# Nanobody replacements at the GlcG interface

Target, the bacterial protein GlcG: MDRLTLAQASQIVGVALEAAREHGFKPMAVVVLDEAGHLKAAQREDGASMSRVDIAQGKAWASASMGVSSRALLARAKDNPTFFNALSAMNAGKFIPQTGAVVIRNEAGDVLGAVGASGGTGDEDEMICIAGVTAAGLQHG

Starting binder, a nanobody (VHH): EVQLVESGGGLVQAGESLRLSCAASGSSIEKSYFGWYRQPPGKQREGVAAIVNTDLTTYAESVKGRFAISKANAKNTVYLQMNSLRPEDTAVYYCKVYRGGTSYWGQGTQVTVSS

Computed backbone of the complex, before any changes:
């Protein structure tokens, strides 16, 4: 069975942070979770506030659990805030439907996990996640 | 393997416009992260703009409102429209794509903006 390796997760985190530095974004935290929502790799840059890892993880967890980007989840949350607030509460705050995470997929489209970032704008966070996933030779969703 | 070729650089006066092109060959860049970077004289290379699709773009603060990045998937080409150019924009401009487990860079195109 195809599974996300630590080497792939580490490359995703490293390239995401490299992209953030190259573009001058605010300090970031980046978190990669596997398909069961378990942590594979995470890094927080100097200057990223203490909550950034938890936020990045919650975005990634929401994406992995629902099989869509957290941008898509934000759109759904705007349409049905009562339900999505309940989801976040039910998951002890680990479900964060905000832009800045994407699903990691293999060539066949299977979910391998998700990567999330926090520190910049939602668009900046998502952009560096995509940079990492594509640099690892994987697909994003 | 992807090859990237930049074009459209040159010498212009402050306030003028240029459009840079980055043509990709070897494979499609449709869903890939693509970035424009620049290296000013005597300085480190810095990110200028990036695109995945029309809904996901980003810009350095110094170019917001003046530069626009776009992608023509049918031509496998990414563009950087540079308006209201300033002498500070003088640099070698590079394009970059992440694909197949690595990144690919173009060879660069010189942009020089005189007062």
């Amino acid at each position: 069975m195809d599974r996300l390796t630590l080497a792939q997760a580490s490359q995703i985190v490293g390239v995401a942070l490299e992209a953030a530095r190259e573009h001058g974004f605010k300090p970031m935290a980046v978190v990669v979770l596997d398909e069961a929502g378990h942590l594979k790799a995470a890094q927080r840059e100097d200057g990223a506030s203490m909550s950034r890892v938890d936020i990045a993880q919650g975005k990634a967890w929401a994406s992995a659990s629902m099989g869509v980007s957290s941008r898509a989840l934000l759109a759904r949350a705007k349409d049905n805030p009562t339900f999505f607030n309940a989801l976040s509460a039910m998951n002890a705050g680990k479900f964060i439907p905000q832009t800045g995470a994407v699903v990691i997929r293999n060539e066949a489209g299977d979910v391998l996990g998700a990567v999330g970032a926090s520190g910049g704008t939602g668009d900046e966070d998502e952009m560096i996640c995509i940079a990492g996933v594509t640099a690892a030779g994987l697909q994003h969703g | 393997e992807v090859q990237l070729v930049e074009s459209g650089g040159g010498l212009v006066q402050a306030g003028e416009s240029l459009r840079l092109s980055c043509a990709a060959s070897g494979s499609s860049i449709e869903k890939s992260y693509f970035g424009w970077y620049r290296q000013p004289p005597g300085k480190q290379r810095e990110g200028v703009a990036a695109i995945v699709n029309t809904d996901l773009t980003t810009y350095a603060e110094s170019v917001k409102g003046r530069f626009a990045i776009s992608k023509a998937n049918a031509k496998n080409t990414v563009y950087l429209q540079m308006n209201s150019l300033r002498p500070e924009d003088t640099a070698v401009y590079y394009c970059k794509v992440y694909r197949g487990g690595t990144s690919y860079w173009g060879q660069g195109t010189q942009v020089t903006v005189s007062s």

The site on GlcG is mostly helical, with a largely nonpolar stretch from Met127 to Ala135 bordered by Glu22, His23, Phe25 and the acidic Asp123, Glu124 and Glu126. Numbering runs sequentially along each chain.

All structures and binding outcomes here come from computer models, not measurements. Each mutant carries replacements in the binder and is compared with the baseline, the best design so far.

## Y33M, A50I, T58F

If these replacements are introduced, binding is predicted to weaken, so the baseline stays. In the starting binder, CDR1's Tyr33 hydrogen-bonds to target His23 and lies against Met127 and Ala131. CDR2's Ala50 and Thr58 also meet Met127. The mutant cannot be placed reliably, perhaps because it trades away a ring while crowding that methionine.

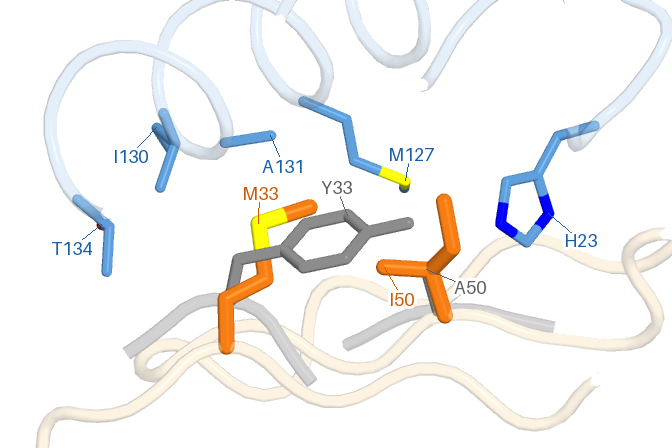
Y33M and A50I near target His23, Met127 and Ala131, with old side chains gray, new ones orange and target residues blue. Each close-up shows one of several predicted models, with close polar atoms joined by dashes; only those that persist from model to model count as bonds in the text.

## K31D, Y33G, L56G

With these replacements, the binder's modelled hold loosens greatly, and they are dropped. Binder Lys31 makes a backbone hydrogen bond to target His140, and Leu56 rests against Asp123, Glu126 and Met127. No dependable complex emerges, plausibly because the glycines strip away two contacting side chains.

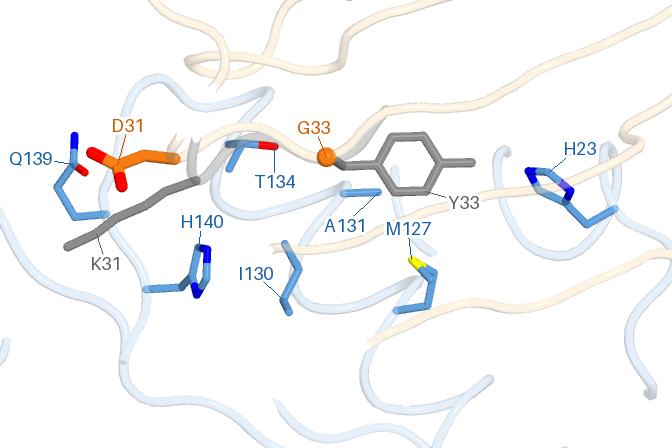
Y33G and K31D, overlaid on the earlier pose, near target His23, Met127 and His140.

## K31D, S32Y, G101L

According to the prediction, this mutant binds far worse than the baseline and is discarded. Binder Ser32 only grazes target Thr134, while the backbone of CDR3's Gly101 hydrogen-bonds to target Gln11. Added bulk at either position could obstruct docking, but the mutant's placement is too uncertain to tell.

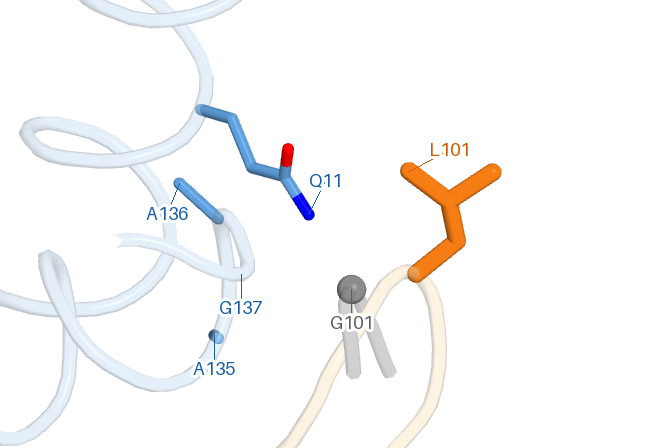
G101L near target Gln11, Ala135 and Gly137.

## Y33H

Y33H against the baseline gives a large predicted advantage to the baseline. This replacement alone leaves the binder without a reliable docking position. Histidine is aromatic and can hydrogen-bond, but it is smaller and more polar than tyrosine, so it probably covers target Met127 and Ala131 poorly.

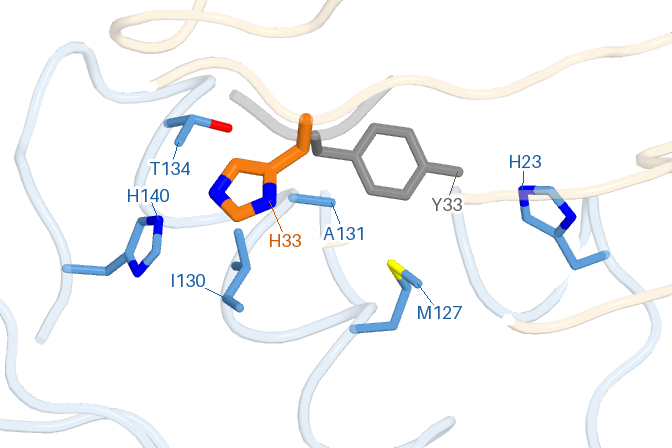
Y33H, overlaid on the earlier pose, near target His23, Met127 and Ala131.

## T58V, Y98A, R99A

This mutant roughly keeps its predicted affinity, and the baseline is unchanged. Binder Val58 retains threonine's contacts with target Phe25 and Met127 and also meets Asp123 and Glu124. In CDR3, Ala98 touches Thr134 instead of tyrosine's partners Val15, Ala131 and Ala135, and Gly101 loses its bond to Gln11. Position 99 skims Thr134 either way. Gains and losses may cancel.

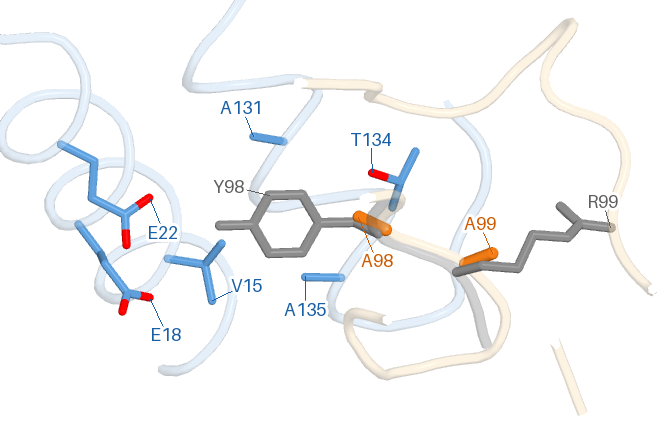
Y98A and R99A near target Val15, Ala131, Thr134 and Ala135.

## K31L, V52W, L56T

With these replacements, the complex is expected to form far less readily, and none is kept. Binder Val52 sits against target Ile130, where tryptophan may not fit, and threonine has less reach than Leu56. With no trustworthy model of the mutant, these effects cannot be separated from that of K31L.

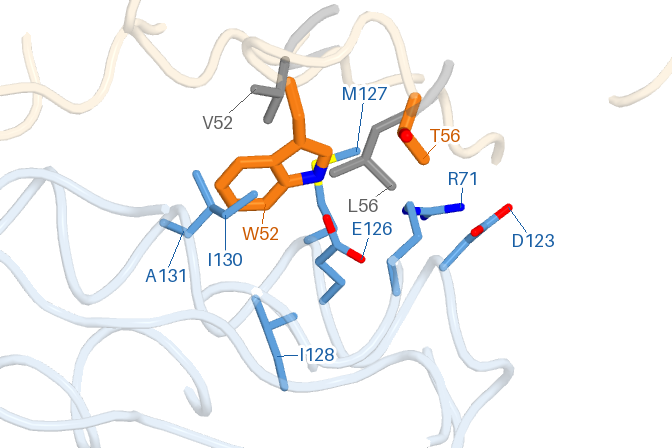
V52W and L56T, overlaid on the earlier pose, near target Glu126, Met127 and Ile130.

## Y98I

If Y98I is introduced, binding is predicted to improve, and the mutant becomes the baseline. Binder Ile98 gives up tyrosine's contacts with target Val15 and Ala131, keeps Ala135 and adds Thr134. Gly101 exchanges its bond to Gln11 for a backbone-to-backbone hydrogen bond with Thr134. A compact hydrophobic side chain seems to let CDR3 settle against this helix.

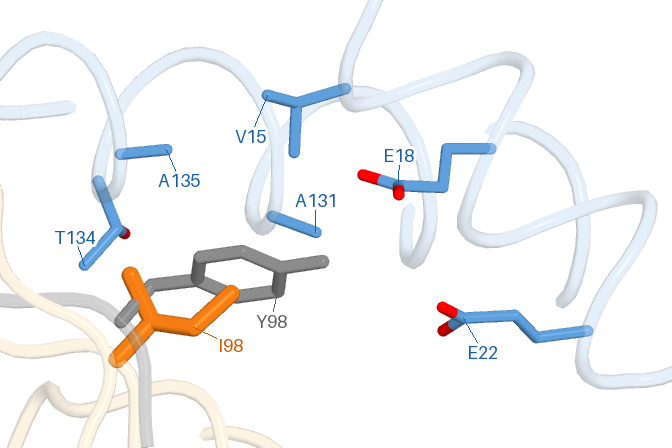
Y98I near target Val15, Ala131, Thr134 and Ala135.

## G101F

With G101F present, the modelled hold loosens sharply, so glycine stays. Binder Gly101 bonds to the backbone of target Thr134, whereas the mutant finds no convincing placement. Glycine permits close approach and unusual backbone angles, and a side chain here likely interferes with one or both.

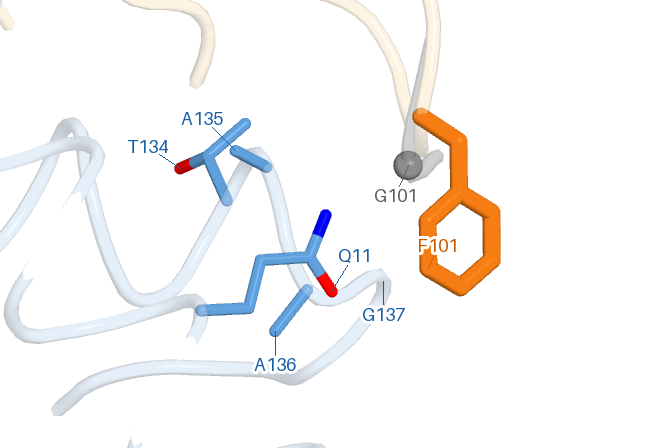
G101F near target Thr134, Ala135 and Gly137.

## A50K, I98G, G101K

The prediction has this mutant binding far worse than the baseline, which stands. Its binding mode is unresolved, and each replacement is a plausible cause. Binder Lys50 puts a charge where alanine meets target Met127, Gly98 removes the side chain covering Thr134 and Ala135, and Lys101 adds bulk at the backbone contact.

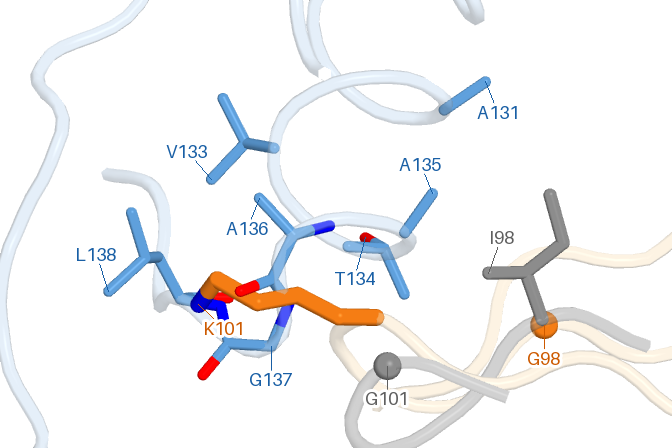
G101K and I98G, overlaid on the earlier pose, near target Ala131, Thr134 and Ala135.

## Y33F, T58V

Against the baseline, the predicted advantage goes to this mutant, and both replacements carry forward. Binder Phe33 cannot hydrogen-bond to target His23, but it keeps Met127 and Ala131 and adds Thr134. Val58 meets the same residues as Thr58 does in the baseline: Phe25, Asp123, Glu124 and Met127. Both replacements remove a hydroxyl, which may suit the nonpolar surface around Met127, though neither is tested alone.

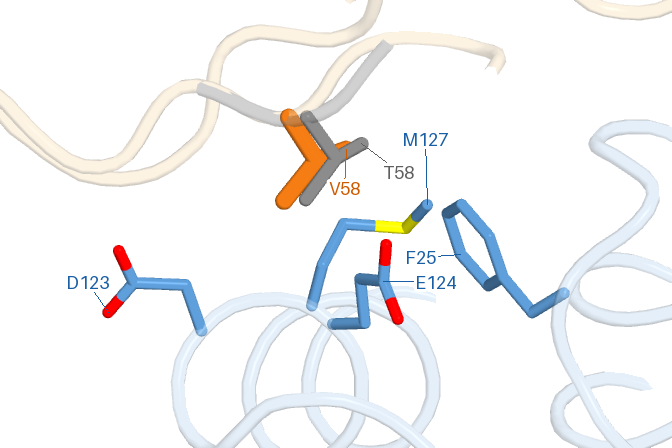
T58V near target Phe25, Asp123, Glu124 and Met127.

## F33Y, T54E, I98Y

This mutant loses predicted affinity and is set aside. The binder's restored Tyr33 and Tyr98 hydrogen-bond to target His23 and Glu22 respectively, and Lys96 regains a salt bridge to Glu22. Position 54 makes no lasting contact either way. However, Gly101 loses its bond to Thr134, and framework Lys64 loses a salt bridge that the baseline makes to Glu124. The added polar contacts apparently do not compensate.

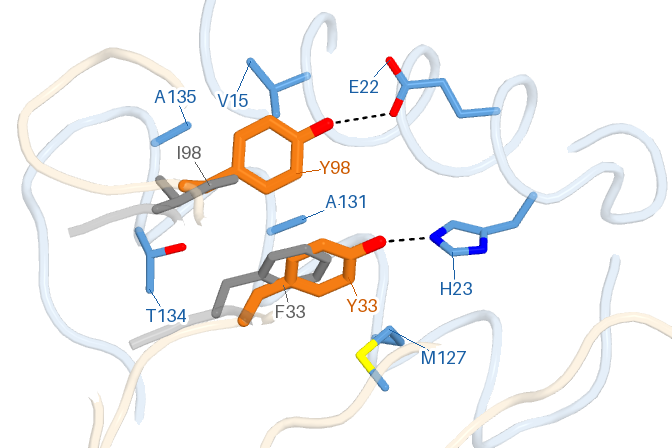
I98Y and F33Y near target Glu22, His23, Met127 and Ala135.

## V52E, G101R

With this pair, the complex is expected to form much less readily, and the baseline remains. No reliable arrangement is found. Binder Glu52 brings a charge to where valine touches target Met127 and Ile130, while Arg101 replaces the glycine bonded to Thr134. Either could be responsible.

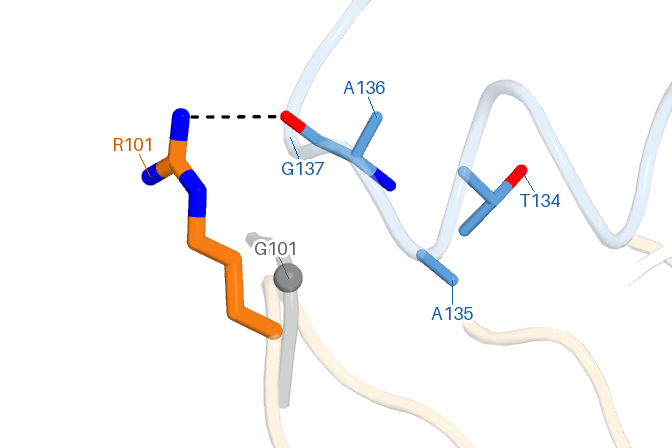
G101R near target Thr134, Ala135 and Gly137.

## F33Y, A50V, I98L

If these replacements are introduced, binding is predicted to improve, and all enter the baseline. Binder Val50 reaches target His23 as well as Met127, and Leu98 keeps Thr134 and Ala135. Tyr33 covers Met127 and Ala131, without Thr134 or a bond to His23, and framework Tyr37 loses its hydrogen bond to Glu22. Snugger nonpolar packing may explain the gain, but no single replacement can be credited.

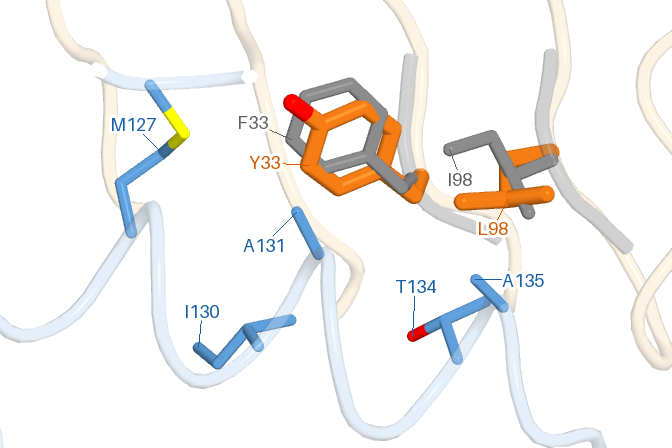
F33Y and I98L near target Met127, Ala131, Thr134 and Ala135.

## L56A, V58I, R99L

With these replacements, the modelled hold becomes far looser, and they are not retained. The mutant cannot be docked with any certainty. Binder Ala56 may be too short to reach target Asp123, Glu126 and Met127, and Ile58 may crowd Phe25. Arg99 only brushes Thr134, so its contacts offer little explanation.

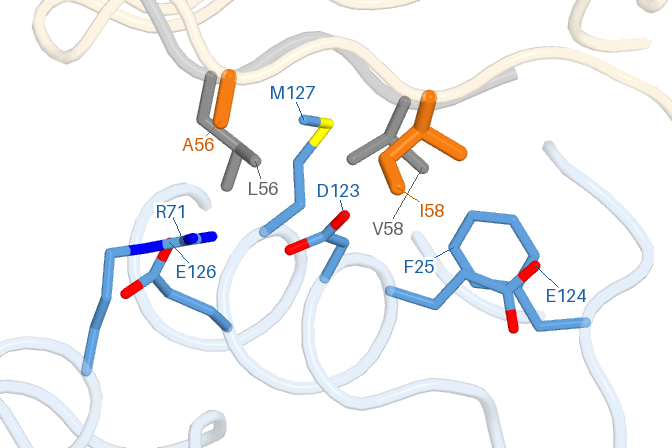
V58I and L56A near target Phe25, Asp123, Glu126 and Met127.

## K31G, F34V, D55E

According to the prediction, this mutant binds better than the baseline and takes its place. Binder positions 31 and 34 have no persistent target contact before or after, and the longer Glu55 just reaches target Arg71 and Asp123. Elsewhere, binder Leu98 gains Ala131, while Asn53 loses a hydrogen bond to His140. These contacts do not clearly explain the gain, which may be indirect.

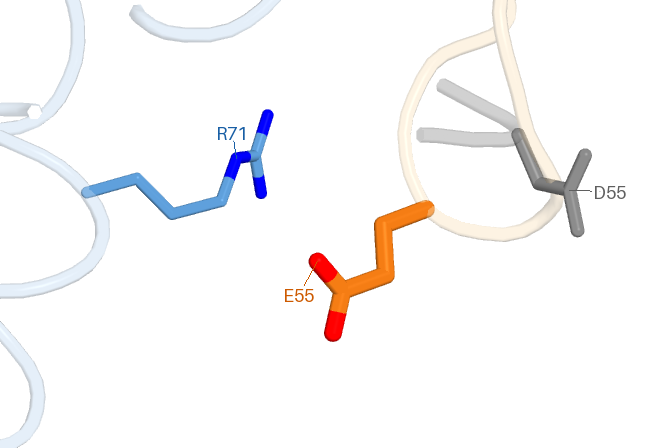
D55E near target Arg71, with the old binder overlaid on the new pose.

## L98P

L98P against the baseline gives the predicted advantage to the baseline, so leucine stays. Binder Leu98 spans target Ala131, Thr134 and Ala135, whereas proline touches only Thr134, and Gly101 loses its backbone bond. Proline's short reach and rigid backbone probably unseat CDR3.

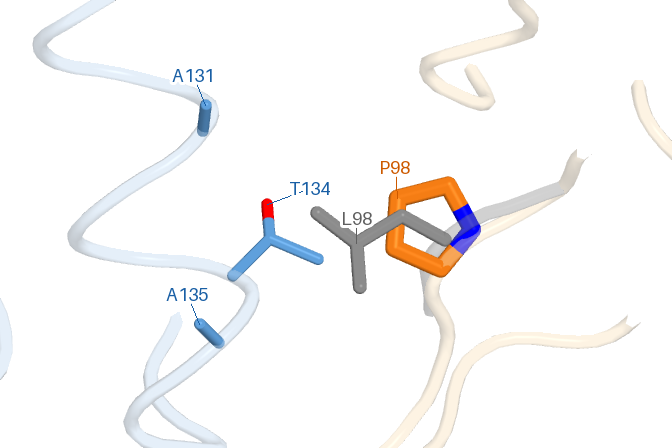
L98P near target Ala131, Thr134 and Ala135.

## The resulting design

The best design overall: EVQLVESGGGLVQAGESLRLSCAASGSSIEGSYVGWYRQPPGKQREGVAVIVNTELTVYAESVKGRFAISKANAKNTVYLQMNSLRPEDTAVYYCKVLRGGTSYWGQGTQVTVSS

It carries K31G, F34V, A50V, D55E, T58V and Y98L. Its interface is modelled with confidence, and it is predicted to bind far better than the starting nanobody.

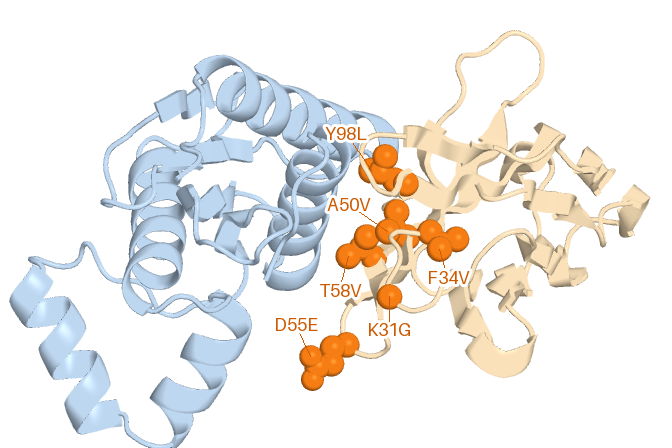
The whole final complex, with the target pale blue, the binder pale orange and side chains that differ from the start as orange spheres.

## What GlcG wants from a binder

The predictions favor well-fitted nonpolar cover around target Met127. At binder position 33, that means tyrosine or phenylalanine, with no need for a hydrogen bond to His23. In CDR2, it means valines at 50, 52 and 58, covering His23, Phe25, Met127 and Ile130, with Leu56 against Asp123 and Glu126.

In CDR3, the models prefer leucine or isoleucine at 98 against target Thr134 and Ala135, and glycine at 101 for the backbone bond to Thr134. The framework completes the interface: binder Tyr37 rests on His23, Gly47 bonds to the backbone of Glu22, and Lys64 pairs with Glu124.

The clearest things to avoid, each predicted to weaken binding alone, are histidine at 33, proline at 98 and phenylalanine at 101. Tyrosine at 98 also trails isoleucine. Other side chains at 101, charges at 50 or 52, large residues at 52 or 58 and shorter ones at 56 look unfavorable too, though they appear only alongside other replacements.